The binder covers a largely helical face of the CRISPR type III-B/RAMP module-associated protein Cmr5 from Thermosipho, where aromatic and aliphatic side chains lie between charged ones. All structures and binding outcomes here are computer predictions, not measurements.

Target sequence: MKNLEASINKTSFEIAEYLENENNINKMLGVLSNYGVYALWIFSKKILKDEKNKEFWNKIFNGLEELIISFGILDKNDKGLSEKSFEKLSEDLEKVLFFKDVLEKVLVYSRYHVKAMDKGKNGGE

Starting binder, an 84-residue minibinder: MTRKELYKKLDEFVDALDEGKEKALKVAKKKKDVHKEEAGVDNDELANKIIGAHELLKDEGITEKQKRLVAREIFLNELARARQ

Structure prediction before any mutation:
């Protein structure tokens, strides 16, 4: 929870570098905004291939680990977000809405970073 | 109406969606005829969002539990907007 804004910024940059796809980020952001976190968890599997989807959520977990641990939604041996994690999160209104806000920031900043990368590629080929 | 009663009605609507959009809309209409409003949430907009999410996710082989959790979160988001 310390340095949450720094964690959001770092995570968004790593996701942008990994995905490099503004259209996929837009689709994920639309699902998150309209339908919520759990829908995004399910839908991201459809947008991203298995390996990219796994790594996307790994980057979310690693970048926001302190926050996610504070939600109390992980079992002792969990090393990432899972179906069970999201089921537990959905039982707590404040936590799920807060996580939604954090994820929205990550995706919005990631989209901004992808746009900046595309301009740099065009201008600095 | 209590939060638990609202979740029960949401579950009924979600279950009806598995049997078809027309049946789900009939369930939503019956709720509207008996009660006009739940906690300031627009029932038509809520139903449309749940239908939209269901259509988006139907090909993923999602379970009934997953469908209910998605609908619950949509309701929670709409409730938060109504309170703001």
């Amino acid at each position: 929870m310390k340095n949450l804004e720094a964690s959001i910024n770092k995570t968004s940059f790593e996701i942008a570098e990994y995905l490099e796809n503004e259209n996929n980020i837009n689709k994920m952001l639309g699902v998150l905004s309209n339908y919520g976190v759990y829908a995004l968890w399910i839908f991201s599997k459809k947008i991203l291939k298995d390996e990219k989807n796994k790594e996307f959520w790994n980057k979310i977990f690693n970048g926001l680990e302190e926050l996610i641990i504070s939600f109390g939604i992980l079992d002792k041996n969990d090393k990432g977000l899972s179906e069970k994690s999201f089921e537990k999160l959905s039982e707590d209104l404040e936590k799920v809405l807060f996580f939604k806000d954090v994820l929205e920031k990550v995706l919005v900043y990631s989209r901004y970073h992808v746009k900046a990368m595309d301009k740099g590629k065009n201008g600095g080929e | 109406m209590t939060r638990k009663e609202l979740y029960k009605k949401l579950d009924e609507f979600v279950d009806a969606l598995d049997e078809g959009k027309e049946k789900a809309l009939k369930v939503a209409k019956k709720k509207k005829d008996v009660h006009k409003e739940e906690a300031g949430v627009d029932n038509d907009e809520l139903a449309n969002k749940i239908i939209g999410a269901h259509e988006l996710l139907k090909d993923e082989g999602i379970t009934e539990k997953q469908k209910r959790l998605v609908a619950r979160e949509i309701f929670l988001n709409e409730l938060a907007r109504a309170r703001q």

The binder meets this surface with helices 3 and 4 and the loop between them. Each variant makes two replacements in the current lead, the best design so far, and is compared with it. Replaced residues are always the binder's.

## Variant 1

Glu60 to Met with Val70 to Ala leaves predicted affinity about the same. Met60 keeps the glutamate's packing against target Ile42 and Lys46 and adds Lys45, while the smaller Ala70 loses target Ala39 and only grazes Tyr35 and Tyr38. A gain may be offsetting a loss. The starting design remains the current lead.

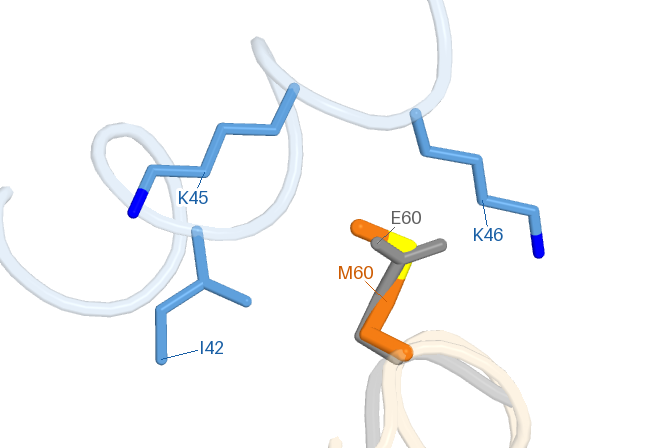
Glu60 to Met beside target Ile42, Lys45 and Lys46, with the old side chain gray, the new one orange and target residues blue. Throughout, dashed lines are the polar contacts of just the one model drawn; the text goes by what most predictions agree on, which may be fewer bonds.

## Variant 2

With Leu57 to Gln and Arg72 to Leu, predicted affinity is far lower. No reliable bound arrangement emerges. Leu57 rested on target Ala39, Ile42 and Phe43, whereas Arg72 had no consistent contact, so a polar amide on that hydrophobic patch is the likelier culprit.

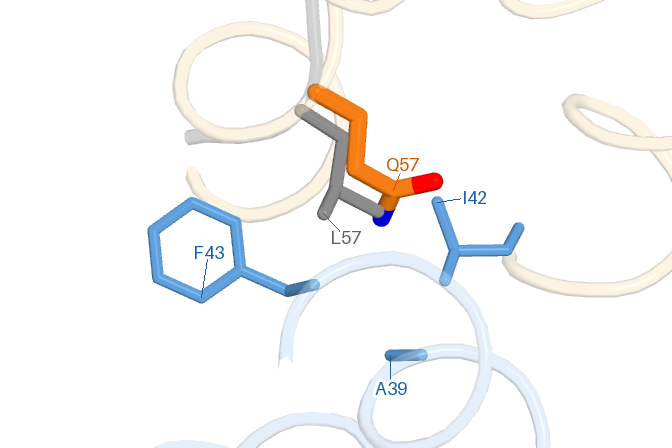
Leu57 to Gln near target Ala39, Ile42 and Phe43.

## Variant 3

Predicted affinity falls sharply with Glu73 to Leu and Asn77 to Leu. The model cannot place this binder with confidence. Asn77 lay against target Lys100, and Glu73 hydrogen-bonded to the backbone of target Val37 and Tyr38. A carboxylate suits exposed backbone NH groups at the start of a helix, and leucine cannot accept those bonds.

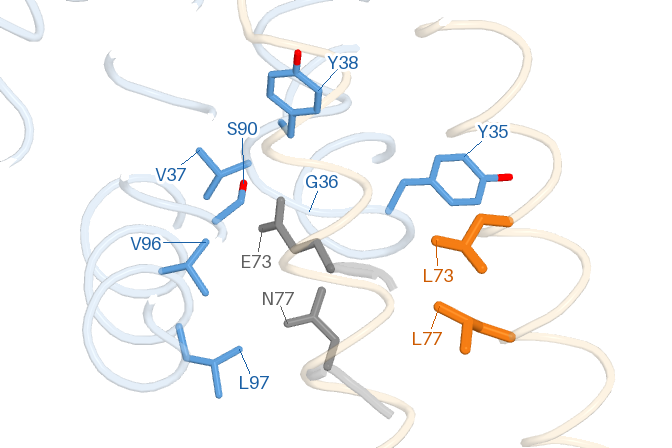
Glu73 to Leu and Asn77 to Leu, laid onto the earlier design's pose near target Tyr35, Val37 and Tyr38.

## Variant 4

Leu57 to Thr and Ile74 to Leu give lower predicted affinity. Leu74 still meets target Tyr35, but Thr57, shorter and more polar, loses steady contact with target Ala39, Ile42 and Phe43. Binder Glu60 also leaves target Ile42, and binder Asn77 leaves Lys100. The uncovered hydrophobic patch probably explains the decline.

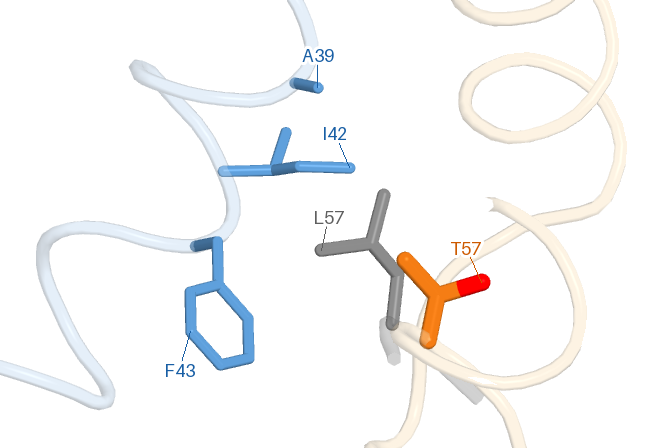
Leu57 to Thr near target Ala39, Ile42 and Phe43.

## Variant 5

Combining Glu73 to Arg with Ile74 to Phe makes predicted affinity much lower. The binder's position becomes uncertain. Arginine puts a positive hydrogen-bond donor where the target backbone seems to need an acceptor, and phenylalanine may crowd target Tyr35, against which Ile74 sat.

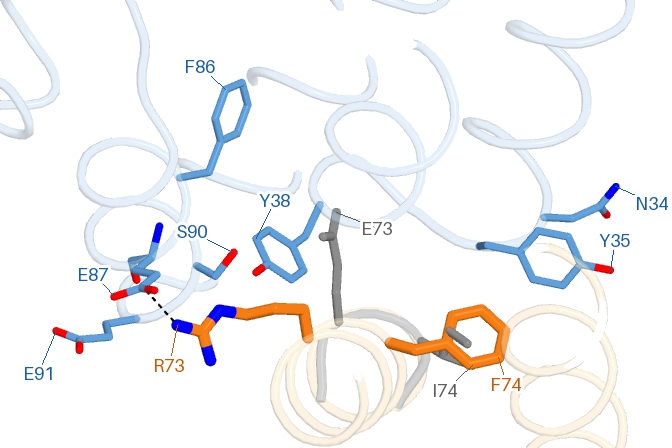
Glu73 to Arg and Ile74 to Phe, with target Tyr35, Tyr38 and Glu87.

## Variant 6

Val34 to Ile with Gly52 to Ala yields higher predicted affinity. The contacts do not explain it: position 34 has no steady target partner, and position 52 only brushes target Tyr35 before and after. Alanine favors helices more than glycine does, so it may steady helix 3. This variant becomes the current lead.

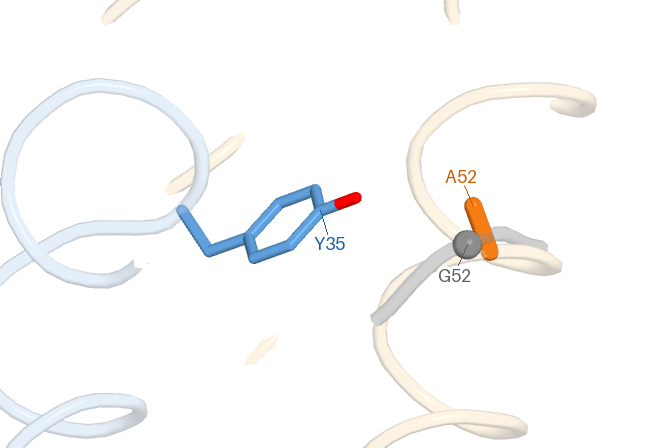
Gly52 to Ala beside target Tyr35.

## Variant 7

For Lys65 to Asn with Asn77 to Leu, predicted affinity is far lower. No dependable complex is found. Lys65 formed a salt bridge with target Glu87, which neutral asparagine cannot reproduce, while Asn77 only skimmed target Tyr35, Gly36, Leu97 and Lys100. Either replacement could be responsible, though position 65 has more to lose.

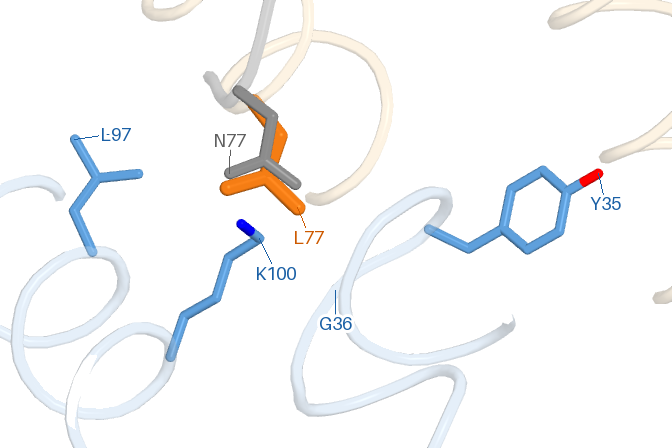
Asn77 to Leu among target Tyr35, Gly36, Leu97 and Lys100.

## Variant 8

Leu69 to Ile and Asn77 to Pro lower the predicted affinity. Ile69 keeps leucine's contacts with target Tyr38 and Glu87, and Pro77 settles against target Leu97. Despite new polar contacts elsewhere, binder Glu73 loses its packing against target Gly36 and Val37. Proline lacks a backbone NH and may distort helix 4.

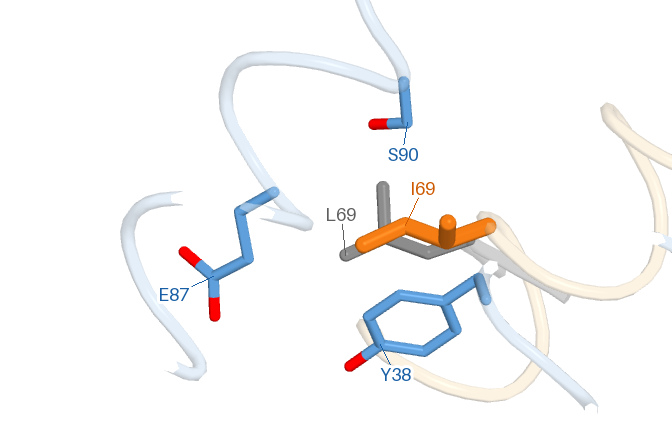
Leu69 to Ile near target Tyr38, Glu87 and Ser90.

## Variant 9

Predicted affinity is lower after Lys21 to Glu and Arg81 to Lys. Position 21 has no steady target contact in either form. Arg81 hydrogen-bonded to the backbone of target Ser33, and Lys81 finds no lasting partner, suggesting that arginine's reach and geometry matter beyond its charge.

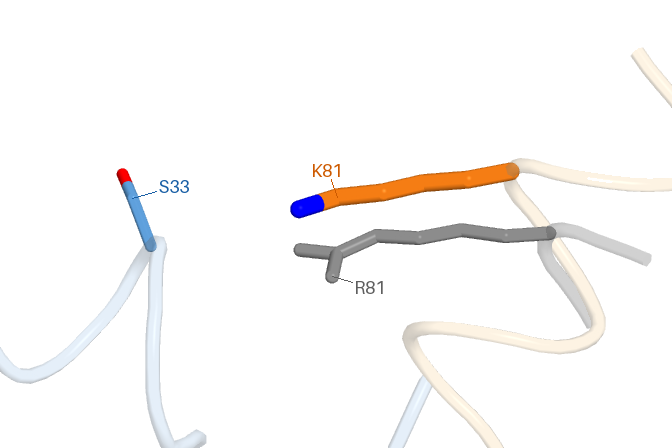
Arg81 to Lys near target Ser33.

## Variant 10

Leu25 to Lys with Ala52 to Gly brings lower predicted affinity. Neither residue at position 25 engages the target, and position 52 still just grazes target Tyr35. The cause may lie within the binder, through a lost hydrophobic side chain or a more flexible helix 3.

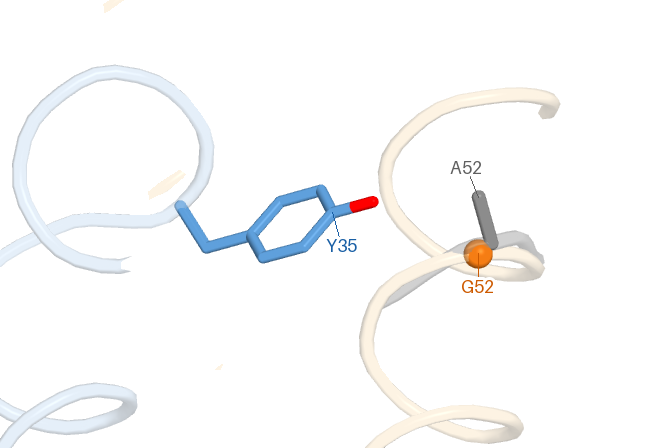
Ala52 to Gly beside target Tyr35.

## Variant 11

When Ala52 to Gly accompanies His54 to Leu, predicted affinity is again lower. Position 54 makes no consistent target contact, and the light touch on target Tyr35 from position 52 persists. Both returns to glycine fit a preference for alanine, although neither tests it alone.

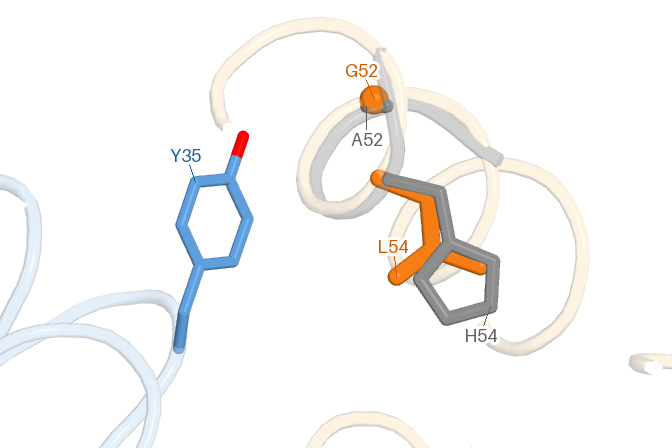
Ala52 to Gly and His54 to Leu, with target Tyr35.

## Variant 12

Val70 to His and Asn77 to Ile leave predicted affinity lower. Ile77 gains packing against target Lys100, but His70 retains only Tyr38 of valine's two target partners, losing Ala39. Binder Ile62 also comes away from target Ile42. A larger, polar ring may fit this spot poorly.

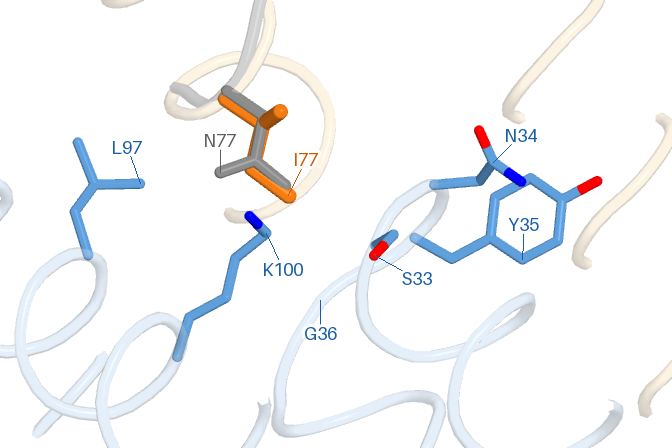
Asn77 to Ile near target Tyr35, Leu97 and Lys100.

## Variant 13

With His35 to Phe and Asn77 to Leu, predicted affinity is higher. Binder position 35 has no steady target contact either way. Where asparagine only skimmed the surface, Leu77 packs against target Tyr35 and Lys100, whose ring and long carbon chain suit a nonpolar neighbor. Binder Leu76 gains target Val96, Ala80 gains Leu97, and Gln66 hydrogen-bonds to Tyr38, although Glu73 loses Gly36.

Phe35 may contribute indirectly, but Leu77 is evidently tolerated, which points to the accompanying replacements in variants 3 and 7 as the problem. This variant is now the current lead.

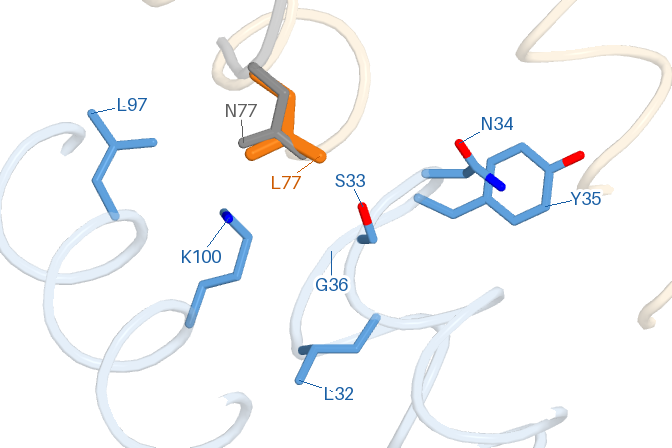
Asn77 to Leu near target Tyr35, Leu97 and Lys100.

## Variant 14

Leu57 to Tyr with Leu76 to Pro sends predicted affinity far lower. Tyr57 still covers target Ala39, Ile42 and Phe43 and adds a hydrogen bond to the Ala39 backbone. Pro76 keeps target Leu93 but loses Val96. Other losses include the salt bridge from binder Asp59 to target Lys46 and the bond from binder Gln66 to target Tyr38. Proline may bend helix 4, or the bulky tyrosine may shift the binder.

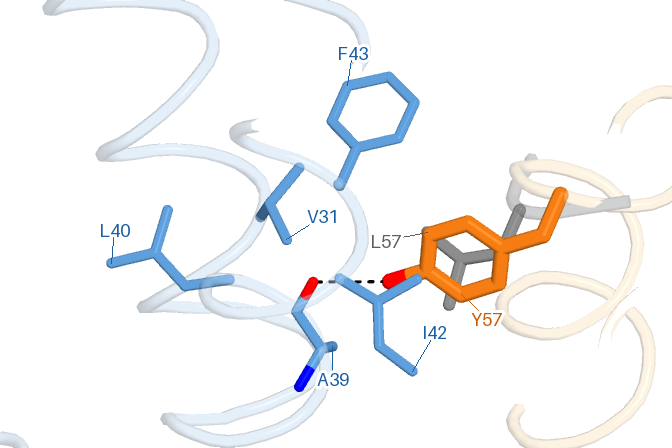
Leu57 to Tyr near target Ala39, Ile42 and Phe43.

## Variant 15

Glu73 to Val and Leu76 to Trp result in much lower predicted affinity. The model finds no convincing placement. Valine cannot supply glutamate's hydrogen bonds to the backbone of target Val37 and Tyr38, and tryptophan may be too large for leucine's place against target Leu93 and Val96.

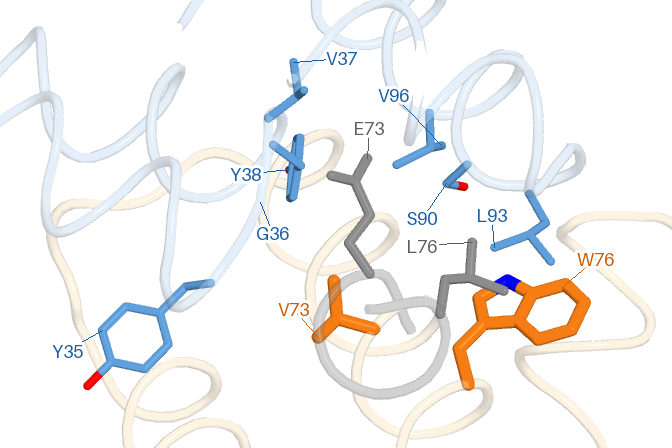
Glu73 to Val and Leu76 to Trp, laid onto the earlier design's pose near target Val37, Tyr38, Leu93 and Val96.

## Variant 16

Predicted affinity is far lower with Glu73 to Leu and Leu76 to Glu. Again the bound arrangement is unresolved. Leu73 cannot bond to the target backbone, while Glu76 would bring a charge to hydrophobic target Leu93 and Val96. Moving the carboxylate about one helical turn apparently cannot substitute for it at position 73.

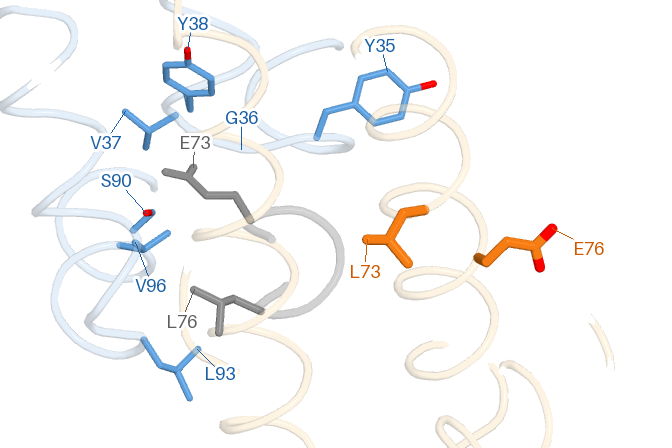
Glu73 to Leu and Leu76 to Glu, laid onto the earlier design's pose near target Val37, Tyr38, Leu93 and Val96.

## What the target wants

The best design is variant 13, which carries Val34 to Ile, His35 to Phe, Gly52 to Ala and Asn77 to Leu. Its modelled interface is confident, and its predicted affinity is far higher than the starting design's.

Final sequence: MTRKELYKKLDEFVDALDEGKEKALKVAKKKKDIFKEEAGVDNDELANKIIAAHELLKDEGITEKQKRLVAREIFLLELARARQ

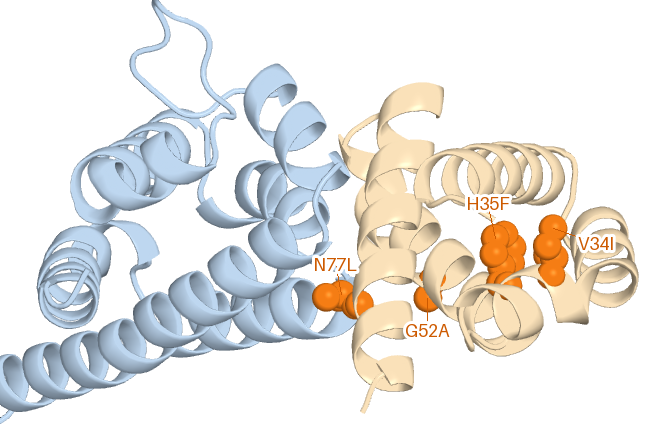
The final complex, with the target pale blue, the binder pale orange and side chains that differ from the start as orange spheres.

Because replacements came in pairs, preferences at single positions are inferences. The predictions most consistently favor binder Glu73, hydrogen-bonded to the backbone of target Val37 and Tyr38. Around it they favor medium-sized nonpolar side chains: Leu57 on target Ala39, Ile42 and Phe43; Leu69 and Val70 on Tyr38; Ile74 on Tyr35; Leu76 on Leu93 and Val96; and Leu77 between Tyr35 and Lys100. At the edges, they support binder Lys65 paired with target Glu87 and binder Arg81 reaching the target's Ser33 backbone, with Ala52 plausibly steadying helix 3.

They argue against removing the carboxylate at position 73, placing polar or bulky residues at 57, 70 or 76, introducing proline into helix 4, and restoring glycine at 52.